Designing a small binder for a VapC family toxin

The target is a type II toxin-antitoxin system VapC family toxin from a Candidatus Pacearchaeota archaeon.

Target sequence: MLIDANIFLEVLLQQNKSEQCKKFLREVLERKKLAFISSFTIDSIILSMTRCNIKNEKIRAFIFSLSKYKGLRIYQVSIKDRINALELMEKYSLDYEDSITLQSAFSLKCAQIISFDKHFDKVSEIKREVP

Starting binder sequence: SFLLNLMSLSDGFVKFLTEVLEYLDDQGAYDDEVVRVFDSIAERAAELEDKEALDRFGESSTREFREIRESGEMTPDEILDLVEERFDDFEDSQ

Modelled complex:
Amino acid sequence: MLIDANIFLEVLLQQNKSEQCKKFLREVLERKKLAFISSFTIDSIILSMTRCNIKNEKIRAFIFSLSKYKGLRIYQVSIKDRINALELMEKYSLDYEDSITLQSAFSLKCAQIISFDKHFDKVSEIKREVP
Amino acid sequence: SFLLNLMSLSDGFVKFLTEVLEYLDDQGAYDDEVVRVFDSIAERAAELEDKEALDRFGESSTREFREIRESGEMTPDEILDLVEERFDDFEDSQ
């Protein structure tokens, strides 16, 4: 399964679904669930944190802690992925960030994207799940 | 969990915990016990009301830790015990 940025941002920005996301992410931390996150999604989360004026101390802690989640693997987004994502933008009317996430799921052969973004529901090849 | 409680902690305290964790990891001492201890400390600290006191504790503890790291006098296990002791004492004073 591939985790979208909004699962982490619910926790990091203390949004309404923070508790269900914490429960899910704790299972990934403990290797009760195995998941991927893309390198692009990591940067998207960091950019959101900077836009919310979160200090570098906390961003550093996030990055370090993420590297230690035993059930989490980082997928490095390739140049080919970025090119292919442009086709997905057009095919499914997705923005670029969602298209990179979808392309990463295809490259990983993940059947599931964990996301609150209903735009993925248009994609029959993948199942959108919530925590 | 340390990551899951980040926004409930002061910046100085997060700096302290992160510097110690990075050092323990660099020494090959990042294990399940370290995770449990730091997760417990983060959850307990997140419940404290006086976030300015938490911030000051974090800053002073960072200075103490940096001296310990520079001196090389303490093993990773001794550092973990010291972090627990320092936080327990601080928490009791709150």

All structures and binding outcomes described here are computed predictions, not measurements.

What happens when the binder's leucine 3 changes to methionine and its methionine 7 to alanine? Predicted binding is stronger. Both positions lie in the first helix. Met3 keeps the leucine's contacts with the target's Phe62, Ser65 and Tyr69 and also reaches Phe8 and Leu66. Ala7 gives up the target's Leu12, Ile54 and Lys58 but stays against Gln14, which gains a hydrogen bond from the binder's Ser8. The longer, flexible side chain at 3 may suit this hydrophobic patch, though either replacement could be responsible. Both are carried forward.

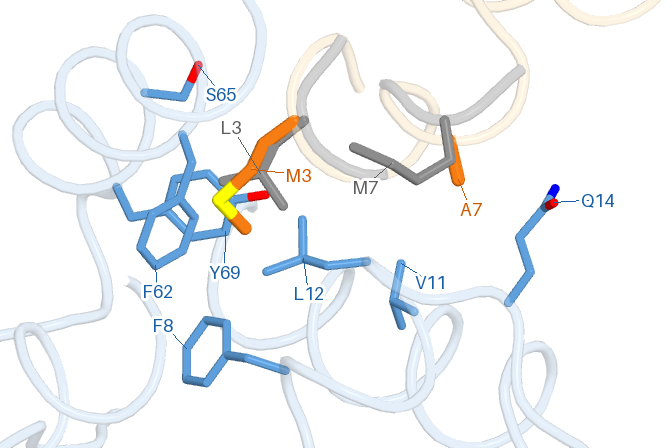
Leucine 3 to methionine and methionine 7 to alanine near the target's Leu12, Gln14, Phe62 and Tyr69, with old side chains gray, new ones orange and target residues blue. These views use one predicted model apiece and draw its polar contacts as dashes; some don't hold up in repeat predictions, and the text doesn't count them.

How does changing leucine 6 to isoleucine, in the same helix, affect the design? It makes predicted binding stronger. Leu6 lay against the target's Ala61 and Phe62, with a backbone hydrogen bond to Lys58; Ile6 rests against Lys58 and Ala61. The binder's Met3 trades the target's Phe8 and Phe62 for Phe64 and Lys68, and its Ala7 reaches Leu12. Isoleucine branches closer to the backbone, which may seat the helix more favorably. It is kept.

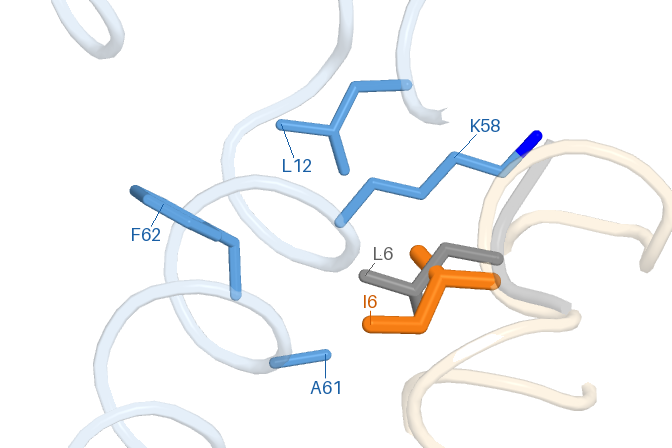
Leucine 6 to isoleucine, with the target's Leu12, Lys58, Ala61 and Phe62.

What follows from changing glutamate 19 to threonine and leucine 21 to phenylalanine, both in the second helix? Predicted binding is much weaker than for the best design so far. Glu19 only grazed the target's Arg60, and Thr19 has no lasting contact. Phe21 meets the target's Phe64 as the leucine did, but the binder's Met3 and Tyr30 lose that ring. Crowding is a possible cause, although the two effects cannot be separated. Neither replacement is kept.

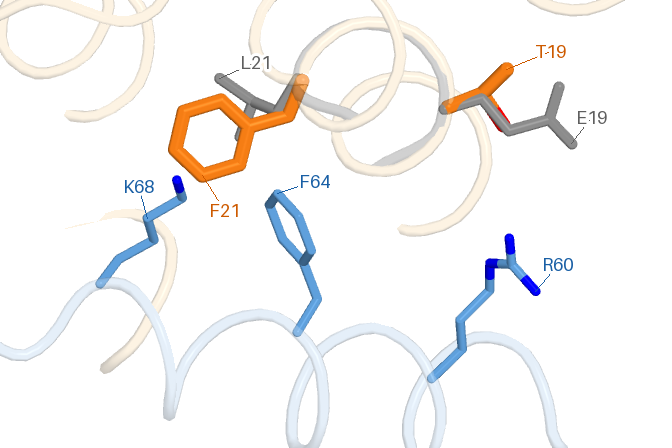
Glutamate 19 to threonine and leucine 21 to phenylalanine, with the target's Arg60, Phe64 and Lys68.

And what about leucine 21 to isoleucine alone? This gives weaker predicted binding. Ile21 still touches the target's Phe64, while the binder's Met3 and Tyr30 again lose it. The two side chains are equal in size, so leucine's shape may be what lets its neighbors gather around the ring. Leu21 stays.

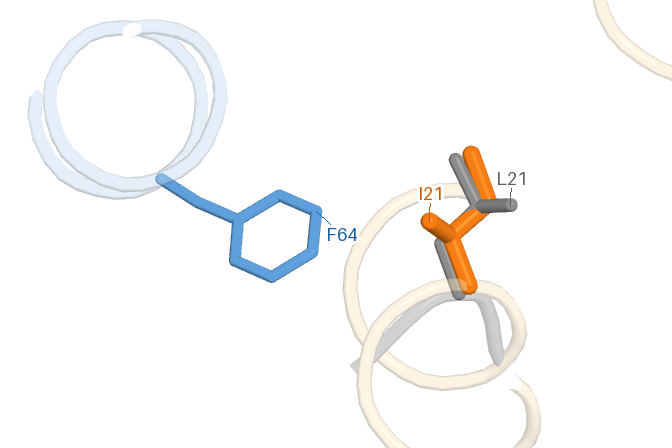
Leucine 21 to isoleucine, beside the target's Phe64.

What does phenylalanine 2 to glutamine do at the start of the first helix? Predicted binding becomes far weaker. Phe2 only brushed the target's Ala61, and Gln2 holds no contact. The binder's Met3 also loses the target's Lys68, and its Thr18 loses Ala61. These modest changes hardly explain so large an effect; the aromatic ring may support the binder's own packing. Phe2 is retained.

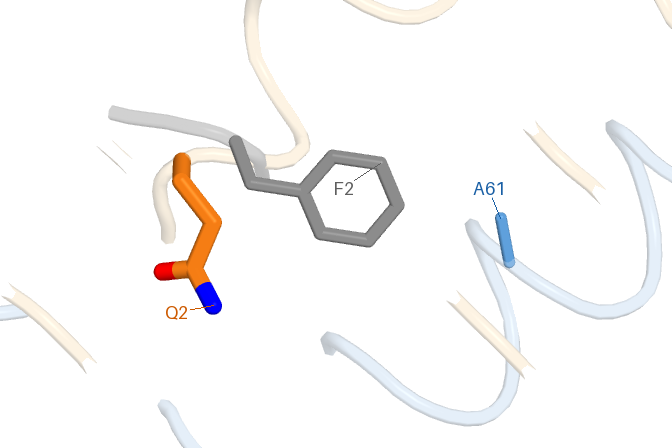
Phenylalanine 2 to glutamine, near the target's Ala61.

How does the binder fare with methionine 3 to tryptophan and glutamate 22 to methionine? Its predicted binding is stronger. Trp3 keeps the target's Phe64 and Ser65 and exchanges Lys68 for Ala61. In the second helix, Met22 gives up a salt bridge with the target's Arg60 but lies against both Arg60 and Phe64. The binder's Ile6 gains the target's Leu12 and Phe62, while its Leu21 and Tyr30 ease away from Phe64. A broad ring and a flexible nonpolar chain plausibly cover this helix well, though their shares are unknown. Both join the best design so far.

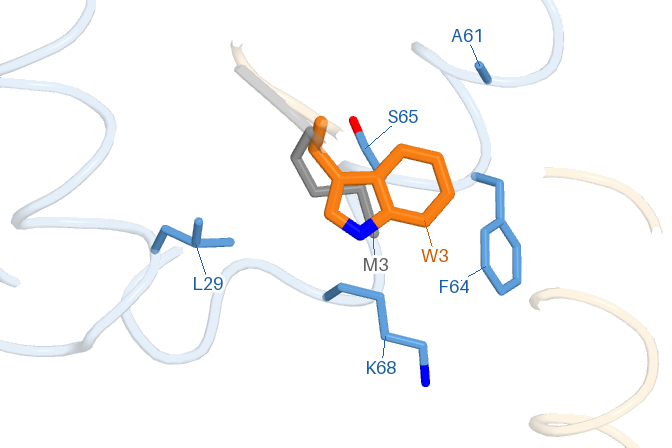
Methionine 3 to tryptophan, with the target's Leu29, Ala61, Phe64, Ser65 and Lys68.

What is the effect of tryptophan 3 to leucine together with isoleucine 6 to phenylalanine? Predicted binding is about the same. Leu3 touches the target's Phe64, Ser65 and Lys68, leaving Ala61. Phe6 lies against Leu12, Lys58, Ala61 and Phe62 of the target, as the isoleucine did, but lacks its backbone hydrogen bond. This surface seems to accept more than one arrangement of hydrophobic bulk. The pair is not adopted.

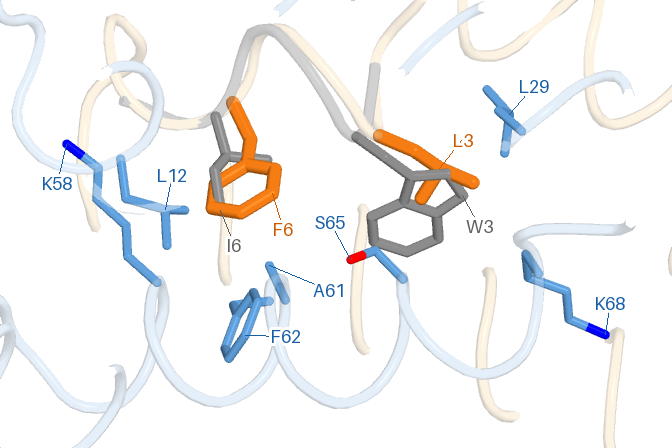
Tryptophan 3 to leucine and isoleucine 6 to phenylalanine, with target residues including Leu12, Ala61, Phe62 and Ser65.

Next, what comes of alanine 7 to arginine and tyrosine 30 to arginine? The result is much weaker predicted binding. Arg7 keeps the alanine's contacts, reaches the target's Ile54 and hydrogen bonds to the backbone of Leu12, but brings a positive charge close to Lys58. In the loop after the binder's second helix, Tyr30 rested on the target's Lys68, whereas Arg30 finds no steady partner. Charge repulsion and the missing ring could both contribute. Both replacements are discarded.

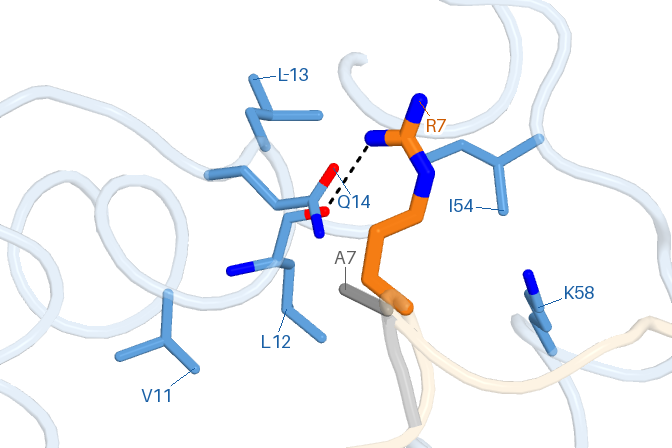
Alanine 7 to arginine, with target residues including Leu12, Gln14, Ile54 and Lys58.

Where do aspartate 11 to alanine and tyrosine 30 to isoleucine lead? They lead to weaker predicted binding. In the second helix, Ala11 still touches the target's Lys55 but cannot form the aspartate's salt bridge with Lys58. Ile30 scarcely reaches the target's Lys68, and the binder's Ile6 loses Leu12 and Phe62. A new salt bridge from the binder's Glu19 to Arg60 apparently does not compensate. Neither replacement is carried forward.

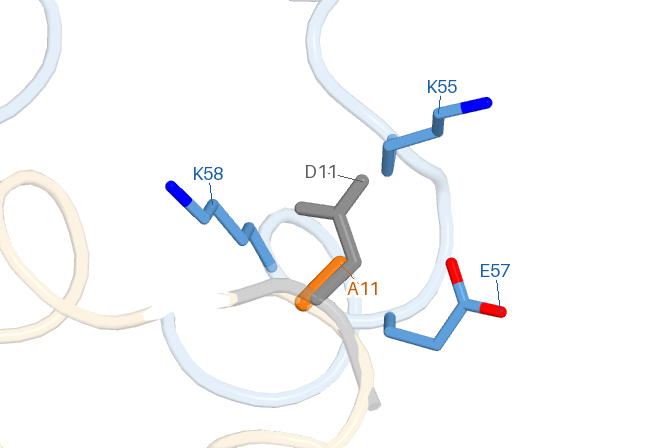
Aspartate 11 to alanine, with the target's Lys55, Glu57 and Lys58.

Does serine 1 to glycine, at the binder's tip, make a difference? Predicted binding is essentially unchanged. Ser1 only skimmed the target's Arg26 and Leu29, and Gly1 makes no steady contact, so this side chain probably contributes little. Ser1 remains.

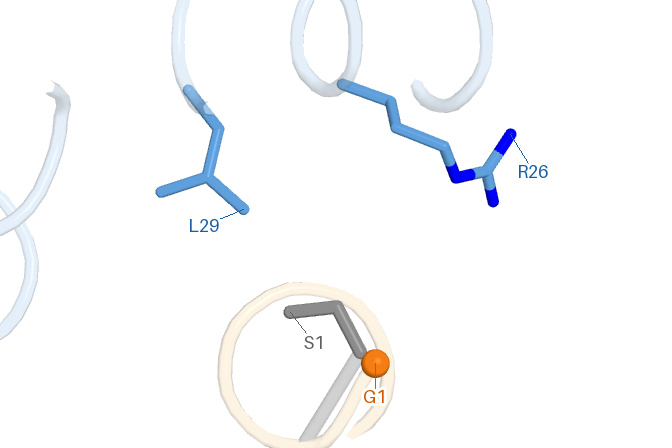
Serine 1 to glycine, near the target's Arg26 and Leu29.

What does tyrosine 30 to valine do by itself? Predicted binding comes out weaker. Val30 loses the tyrosine's contact with the target's Lys68, which the binder's Trp3 now touches. Farther off, the binder's Ile6 loses the target's Leu12 and Phe62, and its Asn5 loses a hydrogen bond to Lys22. This isolates a benefit of Tyr30, perhaps because its ring lies along the lysine's hydrocarbon stem and steadies the binder's position. The tyrosine stays.

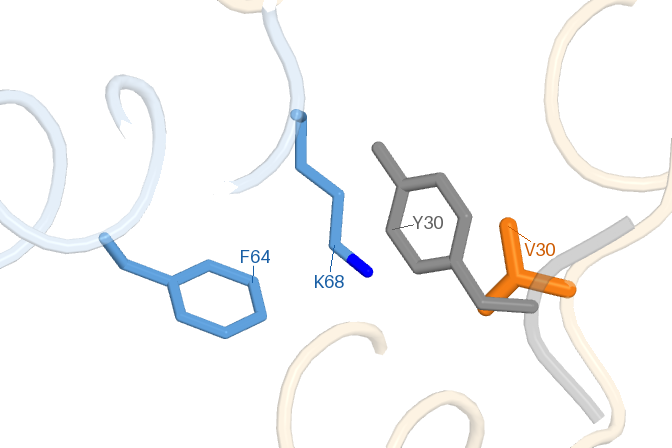
Tyrosine 30 to valine, with the target's Phe64 and Lys68.

How do tryptophan 3 to asparagine and tyrosine 30 to aspartate turn out? Predicted binding is far weaker. Asn3 keeps none of the tryptophan's contacts with the target's Ala61, Phe64 and Ser65, and Asp30 does not engage Lys68 despite their opposite charges. Small polar side chains probably cannot cover the surface that the rings did. The best design so far is unchanged.

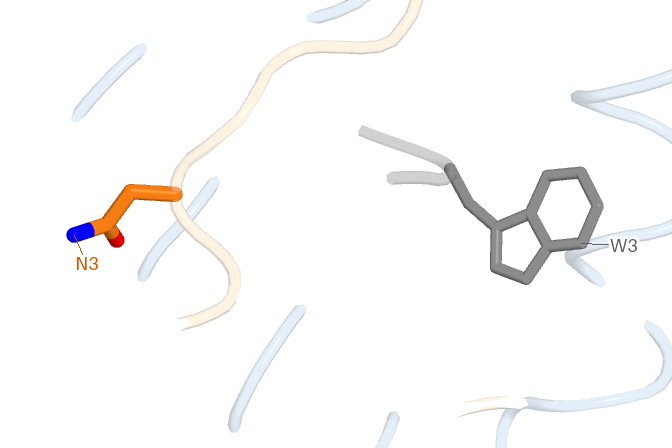
Tryptophan 3 to asparagine, with the old binder laid onto the new pose and no target residue close enough to draw.

What if the replacements are instead tryptophan 3 to methionine and tyrosine 30 to glutamate? Here too, predicted binding is much weaker. Met3 touches the target's Ser65 and Lys68 but misses Ala61 and Phe64. Glu30 makes no lasting contact, and it is the binder's neighboring Asp31 that forms a salt bridge with Lys68. Opposite charge at 30 seems a poor substitute for the ring, though position 3 may share the blame. Both are dropped.

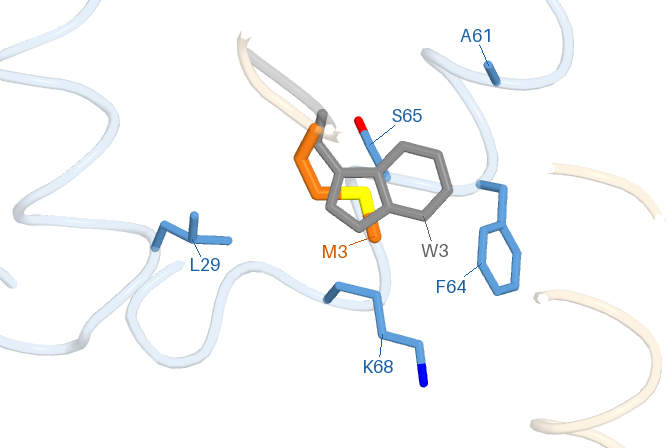
Tryptophan 3 to methionine, with the target's Leu29, Ala61, Phe64, Ser65 and Lys68.

What results from leucine 9 to arginine with leucine 21 to phenylalanine? The pair makes predicted binding far weaker. Arg9, in the loop between the first two helices, keeps the backbone hydrogen bond to the target's Lys58. Phe21 sits against the target's Phe64, which the leucine now only grazes. The contacts do not explain the decline; either replacement might disturb the binder's own fold. Both leucines stay.

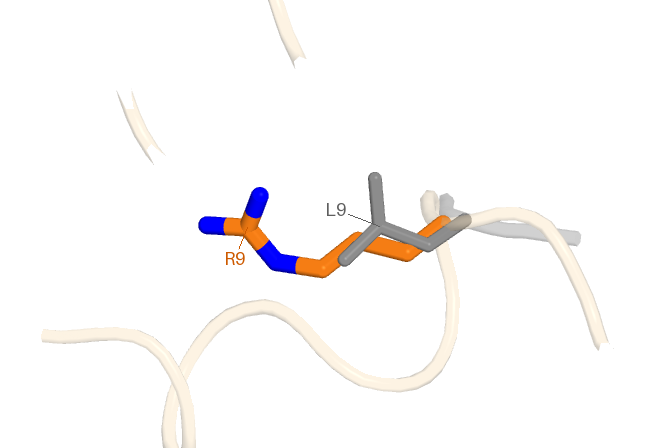
Leucine 9 to arginine, with no target residue close enough to draw.

How does the design respond to tryptophan 3 to phenylalanine and glutamate 49 to lysine? There is little change in predicted binding. Phe3 keeps the target's Phe64 and Ser65 and swaps Ala61 for Lys68. The binder's Tyr30 regains Phe64, while its Ile6 loses Leu12 and Phe62. Loop position 49 has no steady target contact with either charge. A smaller ring appears adequate at 3, but neither replacement is adopted.

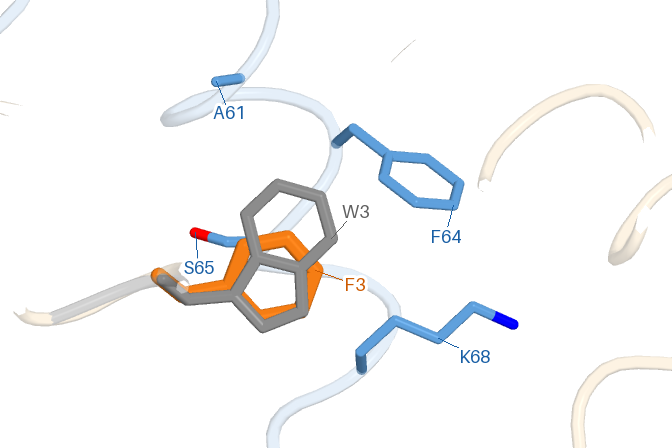
Tryptophan 3 to phenylalanine, with the target's Ala61, Phe64, Ser65 and Lys68.

What about alanine 7 to glycine combined with tyrosine 30 to arginine? Predicted binding ends up much weaker. Gly7 makes backbone hydrogen bonds to the target's Gln14 and Lys58 but lacks the methyl group that rested against Leu12 and Gln14. Arg30 again fails to hold the target's Lys68. Glycine may also loosen the helix, though Arg30 could account for much of the loss. Neither is kept.

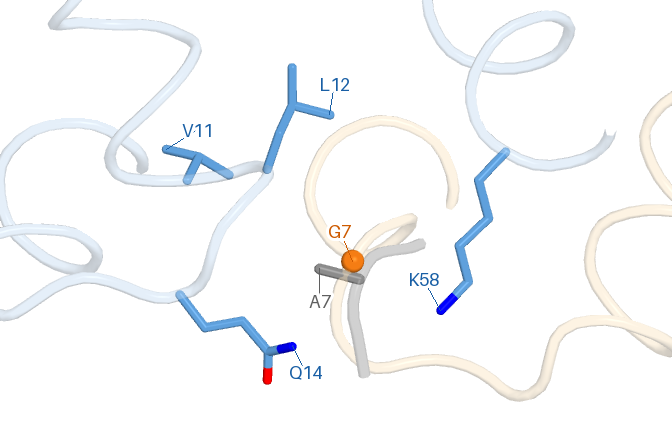
Alanine 7 to glycine, with the target's Val11, Leu12, Gln14 and Lys58.

What happens with aspartate 32 to tyrosine, in the third helix? Predicted binding stays about level. The salt bridge with the target's Lys70 disappears, and Tyr32 makes no steady contact in its place. That charge pair seems to add little, perhaps because water competes for it. Asp32 remains.

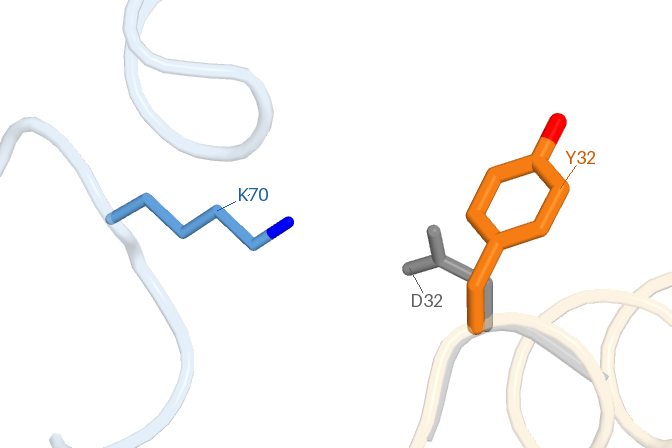
Aspartate 32 to tyrosine, near the target's Lys70.

The best design overall carries Trp3, Ile6, Ala7 and Met22. Its predicted binding is much stronger than that of the starting binder, and its interface is modelled with confidence.

Final binder sequence: SFWLNIASLSDGFVKFLTEVLMYLDDQGAYDDEVVRVFDSIAERAAELEDKEALDRFGESSTREFREIRESGEMTPDEILDLVEERFDDFEDSQ

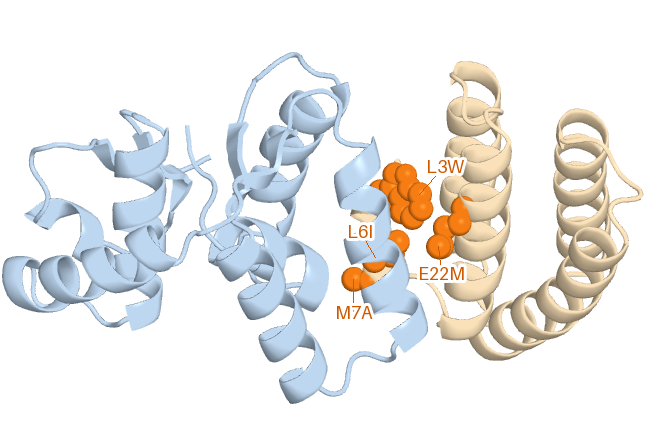
The final complex, with the target pale blue, the binder pale orange and side chains that differ from the start as orange spheres.

The predictions favor nonpolar coverage of the target helix that carries Lys58, Arg60, Ala61, Phe62, Phe64, Ser65 and Lys68. On the binder, that means a sizeable hydrophobic side chain at 3, isoleucine over leucine at 6, and tyrosine at 30 against the target's Lys68. Alanine at 7 and methionine at 22 belong to the favored combination, though neither was tested alone. The binder's Asp11 and Asp25 form salt bridges with the target's Lys58 and Lys68, with their individual value untested.

The predictions also favor keeping the binder's Phe2 and Leu21, despite their light contact with the target. They argue against glutamine at 2, isoleucine at 21 and valine at 30. From paired replacements, and so less certainly, they discourage charge at 30, asparagine at 3, arginine or glycine at 7, arginine at 9 and phenylalanine at 21. Binder positions 1, 32 and 49 appear tolerant of the replacements tried.